The target is a dinitrogenase iron-molybdenum cofactor biosynthesis protein from Bacteroidota, or possibly one domain of it. The site spans helices, neighbouring strands and loops, and the binder is an antibody Fv.

Target sequence: MKIAITAENDSLQAMVDARFGRCTYFAVYDTETKQTTFHANPAKEASHGAGPAAVQFVARLGVSRLLAREFGAKIISLLQDLNIEKQQIQPDSIETVIKNLE

Starting Fv: VH: QVQLVQSGAEVKETGESLNISCKVSGNSSTDYIISWVRQMPGNGLEWMGRIYLKDSDTNYRPSFQGHVTISADKSTSTAYLQWRSLKASDTAMYYCARERFTSVGGGYLILFTDIWGQGTMVTVSS VL: EIVMTQSPLTLPVTPGAPASISCRSSQSLYLFYGFYDLDWYLQKPGQSPQLLIYLASRRASGVPDRFSGSGSGTDFTLKISRVEAEDVGVYYCMQNLRQMDFGQGTRLEIK

Predicted starting complex, target first:
């Protein structure tokens, strides 16, 4: 299973990004391999609709769970239709969030 | 002009390995997704999986998981589809297709399939 | 997986006549802002698939205006106002919300 977490940079020591659609990176944790990869968020530069663009990106990466500080109302039904479980989380480091997923 | 250039046709026997390629030429950015699509003789199109070229992150249709390996070489902007041991049922045309963010007006972006490769015919005889 | 169902599967058409192809999805293809993630492709004999319509209704660059797409939710239609000999081939609808799912294809034939 792939779990995406919004991240301020491409490091396990990064903080969870306060933004969802315009976050700087997605940290993707694979529960089967126990590996974490970092992906620059290509949706960050959208003039409008960064949330839906970010959802498209993580969906194409095969993400099934998405952890962020907050979620815009406009993407909730899209996440449901895609079977992506959303979870709102508190400020923390990527490393700590991942440890709590085990 | 950006193109997807696939490796040439292959004639193989069952049990042999194979690695076919899809090179993005004309623009060396690696911020693309490459999907592989199979078309068996006389049949429709079937998605196999994809790879994000920049990071080599892969995602497979469940029925193809473990049957093929999708990989990439970022330095050459090339995606690969690989079999360890071919079967006669692997006889098909294989396409690669590029997906990237594209503007649709009003500042909105979609992930869009913009270019298809020319196809690689793979024939596997027993 | 989203099941994409096309009809008809074979479409014989007199040159110059209109043609219509239906595509139904097993769930909504809504993306955002009235956009639906539904594309139409034509695969001419011996060629790779070529994009005709994206986002249900937008013509790809270079596609003649006799091709139009419409629909919403789970029901989509491709129309050709006046079929020409060069339009022969197999038409596929496709969605790509998580993975590409194609319809079975509609073979357009000149009779």
């Amino acid at each position: 299973m792939k779990i995406a977490i919004t991240a301020e940079n491409d490091s396990l020591q990064a903080m969870v990004d306060a933004r969802f659609g315009r976050c700087t990176y997605f940290a993707v944790y694979d529960t089967e391999t126990k590996q974490t990869t970092f992906h620059a968020n290509p949706a960050k530069e959208a003039s409008h609709g960064a949330g839906p663009a970010a959802v498209q990106f993580v969906a194409r990466l095969g993400v099934s769970r998405l952890l962020a500080r907050e979620f815009g109302a406009k993407i909730i039904s899209l996440l449901q239709d895609l079977n992506i479980e959303k979870q709102q989380i508190q400020p923390d480091s990527i490393e700590t969030v991942i440890k709590n997923l085990e | 002009q950006v193109q997807l250039v696939q490796s040439g046709a292959e004639v193989k026997e069952t049990g042999e390995s194979l690695n076919i390629s899809c090179k993005v030429s004309g623009n060396s950015s690696t911020d693309y997704i490459i999907s592989w699509v199979r078309q068996m003789p006389g049949n429709g199109l079937e998605w196999m999986g994809r790879i994000y070229l920049k990071d080599s992150d892969t995602n497979y249709r469940p029925s193809f998981q473990g049957h093929v390996t999708i990989s990439a070489d970022k330095s050459t902007s090339t995606a690969y589809l690989q079999w360890r041991s071919l079967k006669a049922s692997d006889t098909a045309m294989y396409y690669c297709a590029r997906e990237r963010f594209t503007s649709v007006g009003g500042g909105y972006l979609i992930l869009f399939t913009d270019i298809w490769g020319q196809g690689t015919m793979v024939t596997v005889s027993s | 997986e989203i099941v994409m169902t096309q009809s008809p599967l074979t479409l014989p058409v007199t040159p110059g006549a209109p043609a219509s192809i239906s595509c139904r999805s097993s769930q909504s293809l809504y993306l955002f802002y009235g956009f639906y993630d539904l594309d139409w492709y034509l695969q001419k004999p011996g060629q790779s698939p070529q994009l005709l319509i994206y986002l249900a209704s937008r013509r790809a660059s270079g596609v003649p205006d006799r091709f139009s797409g419409s629909g919403s939710g789970t029901d989509f239609t491709l129309k050709i106002s006046r079929v020409e000999a060069e339009d022969v081939g197999v038409y596929y609808c496709m969605q790509n919300l998580r993975q590409m799912d194609f319809g079975q294809g509609t073979r357009l034939e000149i009779k």

Antibody residues are labelled HC (heavy chain) or LC (light chain), and unlabelled residues are the target's. Numbering is sequential along each chain. Nothing here is measured in a laboratory: structures are computed, and each effect is judged by a prediction model's interface score. Each candidate is made from and compared with the reference, the best design so far, initially the starting Fv.

## Candidate 1: HC 59, HC 111, LC 31

Together, HC Asn59→Met, HC Leu111→Ile and LC Leu31→Thr are predicted to impair binding severely. HC Met59 gives up contact with Leu61, and LC Thr31 no longer reaches Gln56, which also loses a hydrogen bond to the HC Leu109 backbone. HC Ile111 gains contact with Phe57 but lacks the backbone hydrogen bonds to Gln56 and Arg60.

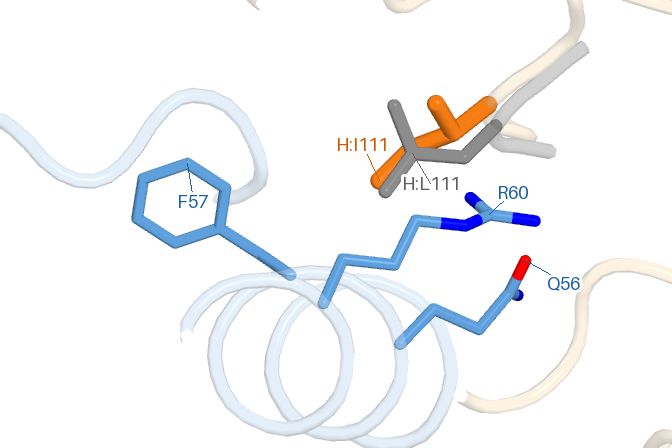
HC Leu111→Ile, with the old side chain gray, the new one orange, and target residues Gln56, Phe57 and Arg60 blue. In every panel, a dashed line is a polar contact in that particular model; only those that persist from model to model count as bonds in the text.

## Candidate 2: HC 107, HC 112

With HC Gly107→Ser and HC Phe112→Pro, predicted binding is reduced. The glycine pairs its backbone with Ser47 and His48, the serine only with His48. HC 112 makes no steady contact either way, but two more backbone hydrogen bonds disappear nearby, suggesting an altered loop shape.

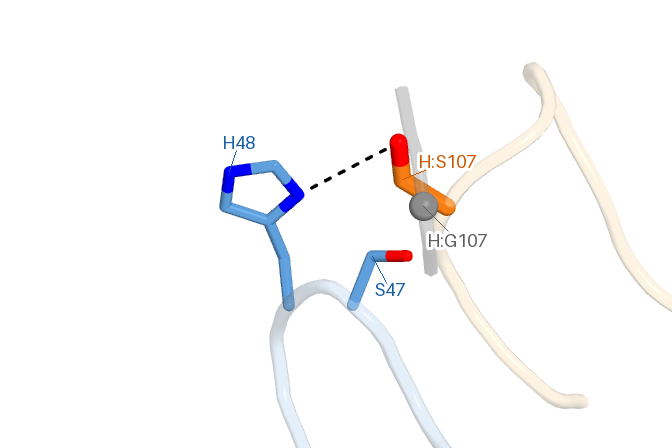
HC Gly107→Ser beside Ser47 and His48.

## Candidate 3: HC 58, HC 110

HC Thr58→Ser with HC Ile110→Val is predicted to improve binding, and both enter the reference. HC 58 keeps its backbone hydrogen bond to Lys2, HC 110 still only grazes Gln56, and HC Leu111 loses its hydrogen bond to Arg60. These contacts do not explain the gain.

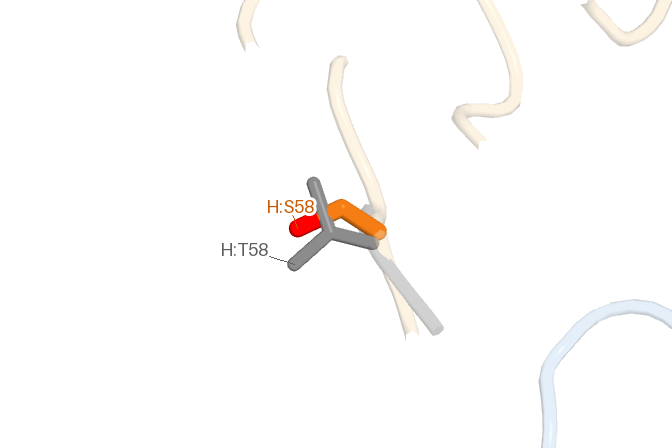
HC Thr58→Ser, with no target residue near enough to draw.

## Candidate 4: LC 98

LC Arg98→Ser is predicted to weaken binding greatly. Arginine hydrogen-bonds to the Val63 backbone and lies against Leu82, whereas the short serine only brushes the surface. Arg60 also loses its salt bridge with LC Asp37 and its packing with LC Asn96, so the cost may reflect a wider disturbance in this particular background.

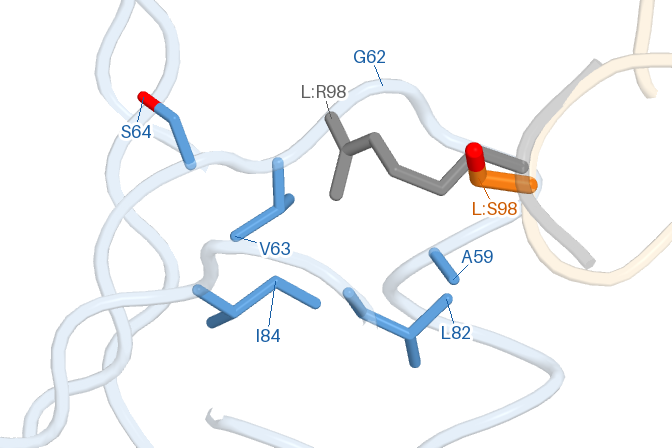
LC Arg98→Ser near Ala59, Val63 and Leu82.

## Candidate 5: HC 101

The HC Phe101→Asp candidate is far inferior by the score. The ring rests against Pro42, Ala53 and Phe57, while aspartate scarcely reaches Pro42. A small charged group is probably a poor cover for this nonpolar patch.

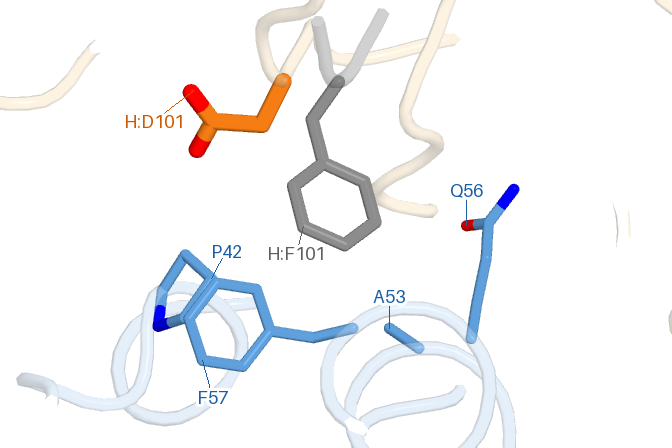
HC Phe101→Asp with Pro42, Ala53, Gln56 and Phe57.

## Candidate 6: HC 99, HC 107, LC 32

Combining HC Glu99→Asp, HC Gly107→Asp and LC Phe32→Leu reduces predicted binding. HC 99 retains its salt bridge with Arg60, and LC 32 its contact with Pro52. Replacing the glycine again removes backbone pairing with Ser47, a plausible cause, though not an isolated one.

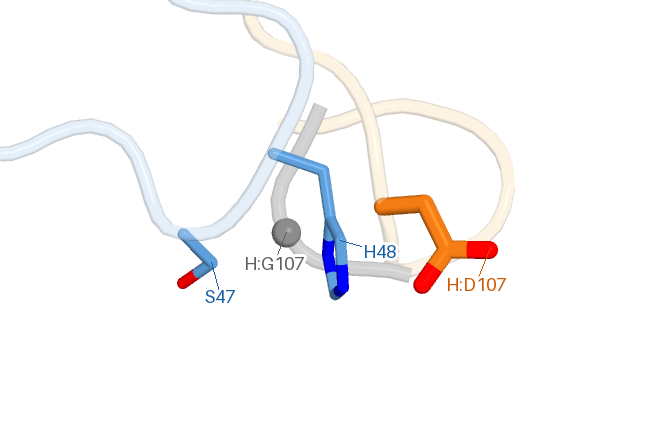
HC Gly107→Asp beside Ser47 and His48.

## Candidate 7: HC 50, LC 96

HC Arg50→Asp plus LC Asn96→Gln is predicted to impair binding sharply. The aspartate replaces a like charge beside Arg60 with a salt bridge, but both mutated positions stop packing against Arg60. Gln56 gains a hydrogen bond to LC Gln96 while losing two to the HC backbone. The losses apparently outweigh the better charge match.

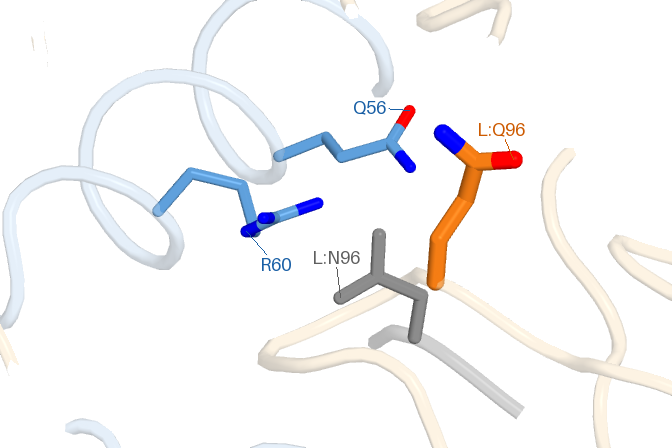
LC Asn96→Gln with Gln56 and Arg60.

## Candidate 8: HC 50, HC 110, HC 111

With HC Arg50→Lys, HC Val110→Asn and HC Leu111→Phe, predicted binding is greatly reduced. The lysine trades packing against Arg60 for a hydrogen bond to its backbone, and HC 110 remains peripheral. The phenylalanine reaches Phe57 but abandons Gln56, while HC Tyr52 loses Phe57, perhaps crowded out by the new ring.

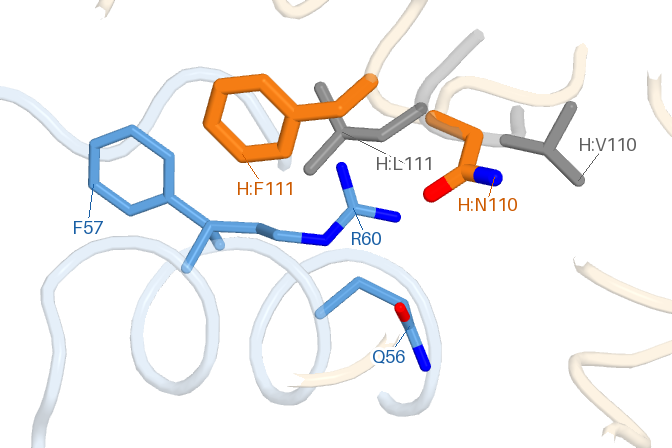
HC Leu111→Phe and HC Val110→Asn near Gln56, Phe57 and Arg60.

## Candidate 9: LC 96

LC Asn96→Thr is predicted to weaken binding. Threonine keeps the backbone hydrogen bond to Arg60 and adds one from its side chain, but the asparagine's packing and the LC Asp37 salt bridge disappear. Fit around Arg60 may matter more than added hydrogen bonds.

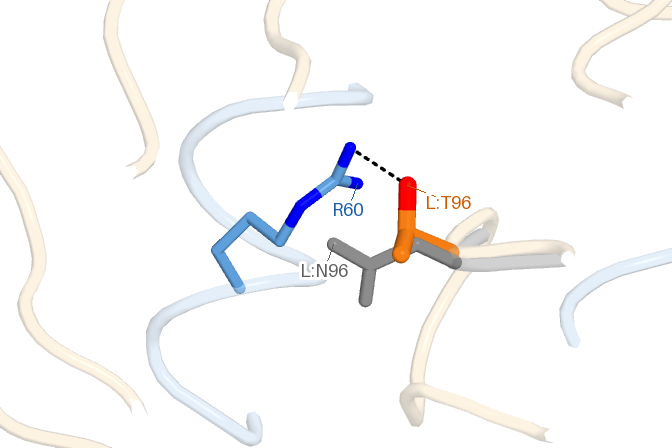
LC Asn96→Thr beside Arg60.

## Candidate 10: HC 111, LC 32

HC Leu111→Ile and LC Phe32→Leu leave predicted binding essentially unchanged, and neither is kept. Both remain hydrophobic and retain their partners, Gln56 and Arg60 for the first and Pro52 for the second. The LC Asp37 salt bridge disappears here too, so its loss is not always costly.

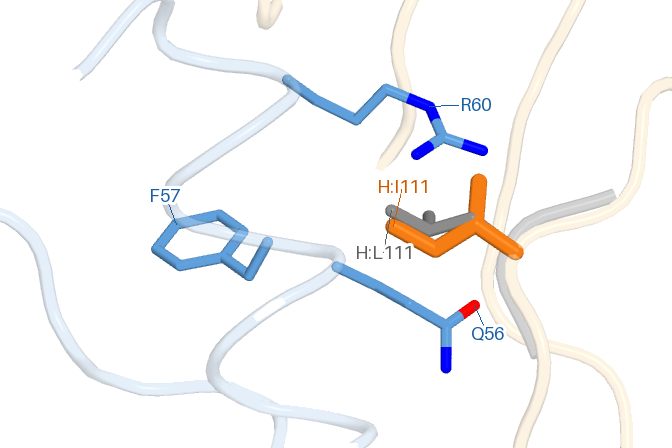
HC Leu111→Ile with Gln56, Phe57 and Arg60.

## Candidate 11: HC 55

The HC Asp55→Thr candidate is superior by the score and becomes the reference. Threonine preserves the hydrogen bond and packing with His39 and also meets Thr37. A neutral hydroxyl with an adjoining methyl seems to suit this strand better than a carboxylate.

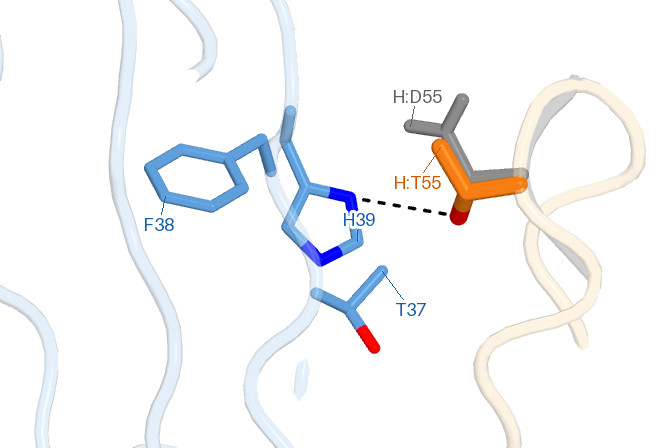
HC Asp55→Thr alongside Thr37, Phe38 and His39.

## Candidate 12: LC 33

After LC Tyr33→Ala, predicted binding is about the same, and the reference stands. Tyrosine only skims Lys74 and alanine has no steady contact, so the ring probably contributes little.

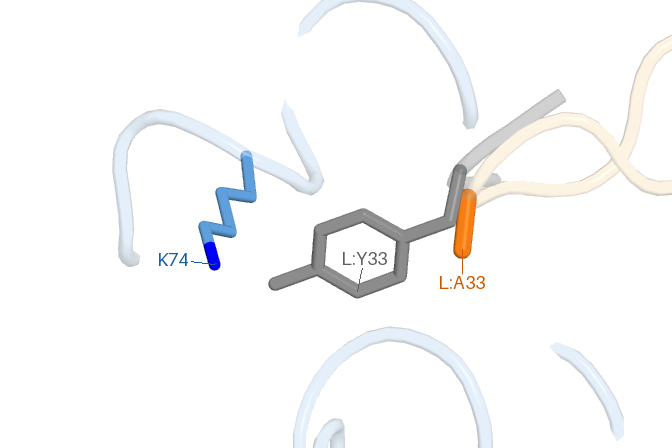
LC Tyr33→Ala near Lys74.

## Candidate 13: HC 33, HC 57, HC 112

HC Ile33→Phe, HC Asp57→Leu and HC Phe112→Thr are together predicted to strengthen binding, and all join the reference. Where isoleucine meets only Arg60, HC Phe33 also covers Phe57 and Leu61. HC Leu57 gives up a salt bridge with Lys2 and a hydrogen bond to His39, but nestles among Lys2, Val28, His39 and Leu61. HC 112 still lacks steady contact, and LC Leu31 gains Leu78. Broader nonpolar burial is the likely benefit, although no single mutation can be credited.

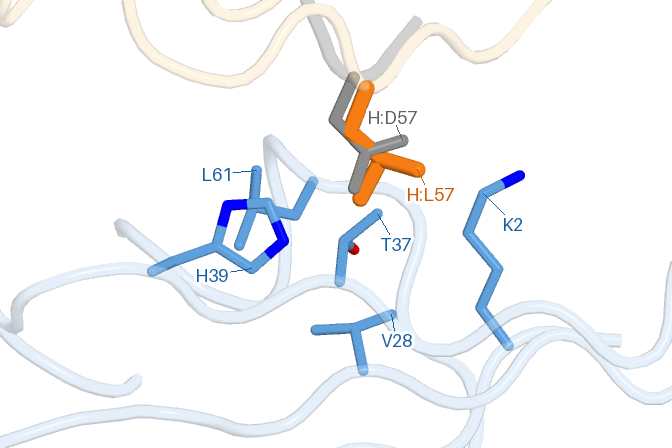
HC Asp57→Leu among Lys2, Val28, Thr37, His39 and Leu61.

## Candidate 14: LC 98

LC Arg98→Ser, applied to the current reference, leaves predicted binding about level and is not adopted. The contacts with Val63 and Leu82 go, but serine now sits against Ala59. Unlike in candidate 4, Arg60 keeps its LC partners, which may explain the tolerance.

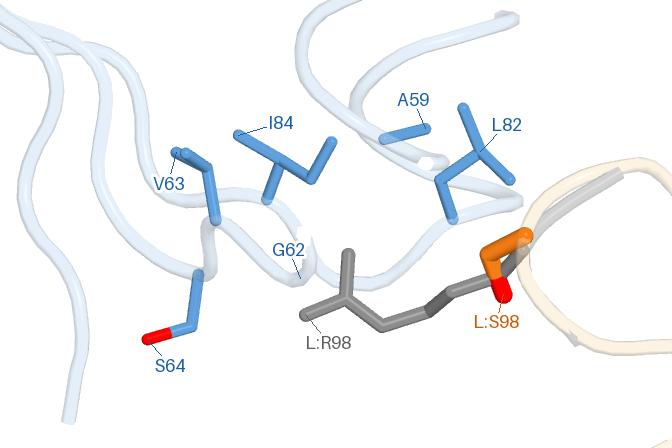
LC Arg98→Ser with Ala59, Val63 and Leu82.

## Candidate 15: HC 59

HC Asn59→Leu makes no appreciable difference to predicted binding, so the asparagine stays. Leucine still touches Gly62 but loses the hydrogen bonds to the Arg60 and Leu61 backbone. A new bond from HC Arg50 to the Arg60 backbone may compensate.

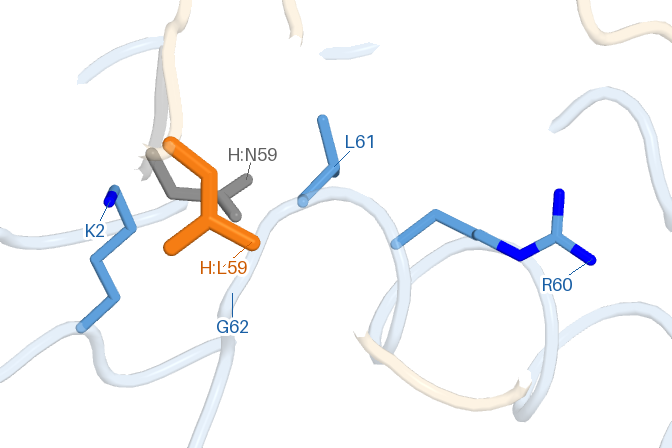
HC Asn59→Leu near Lys2, Arg60, Leu61 and Gly62.

## Candidate 16: HC 33, HC 55, LC 37

The combination of HC Phe33→Ile, HC Thr55→Asp and LC Asp37→Ser is inferior by the score. HC 33 loses Phe57 and Leu61, HC 55 keeps His39, and LC Ser37 cannot form the salt bridge with Arg60. Reduced nonpolar coverage probably contributes, but the three effects cannot be separated.

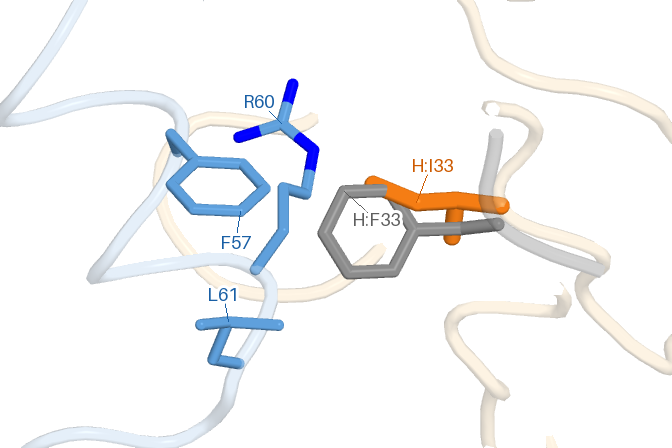
HC Phe33→Ile with Phe57, Arg60 and Leu61.

## What the predictions favor

The best design is candidate 13, predicted to bind far better than the starting Fv. It carries HC Ile33→Phe, HC Asp55→Thr, HC Asp57→Leu, HC Thr58→Ser, HC Ile110→Val and HC Phe112→Thr, and its interface is modelled with confidence.

Final Fv: VH: QVQLVQSGAEVKETGESLNISCKVSGNSSTDYFISWVRQMPGNGLEWMGRIYLKTSLSNYRPSFQGHVTISADKSTSTAYLQWRSLKASDTAMYYCARERFTSVGGGYLVLTTDIWGQGTMVTVSS VL: EIVMTQSPLTLPVTPGAPASISCRSSQSLYLFYGFYDLDWYLQKPGQSPQLLIYLASRRASGVPDRFSGSGSGTDFTLKISRVEAEDVGVYYCMQNLRQMDFGQGTRLEIK

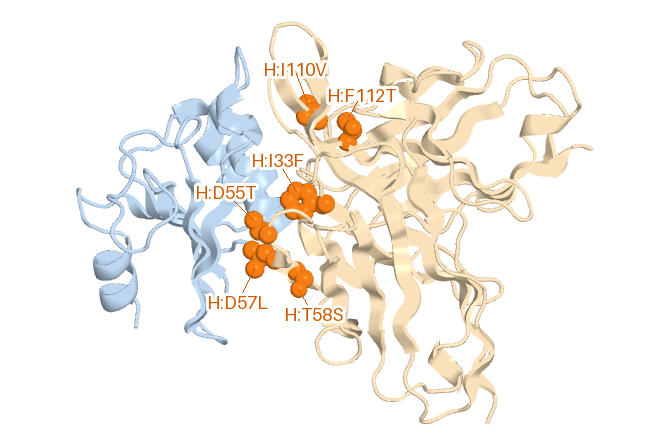
The final complex, with the target pale blue, the Fv pale orange and side chains that differ from the start as orange spheres.

The predictions favor a close fit around the helix bearing Gln56, Phe57, Arg60 and Leu61. Its nonpolar surface suits aromatic rings at HC 101, HC 33 and HC 52, with the clearest evidence for HC Phe101. Arg60 pairs with HC Glu99 and LC Asp37 and is enclosed by HC Arg50, LC Asn96 and an aliphatic side chain at HC 111.

On the strands, the favored designs carry neutral, hydrogen-bonding HC Thr55 and hydrophobic HC Leu57. They also preserve backbone hydrogen bonds from HC Gly107 to Ser47 and His48, and from HC Leu109 and HC Leu111 to Gln56. LC 33 tolerates alanine and HC 59 leucine, whereas the need for LC Arg98 depends on the background.

The predictions argue against aspartate at HC 101 and threonine at LC 96. Less certainly, since the mutations come in combinations, they also disfavor replacing HC Gly107, placing a ring at HC 111, and gaining a salt bridge to Arg60 at the expense of the packing around it.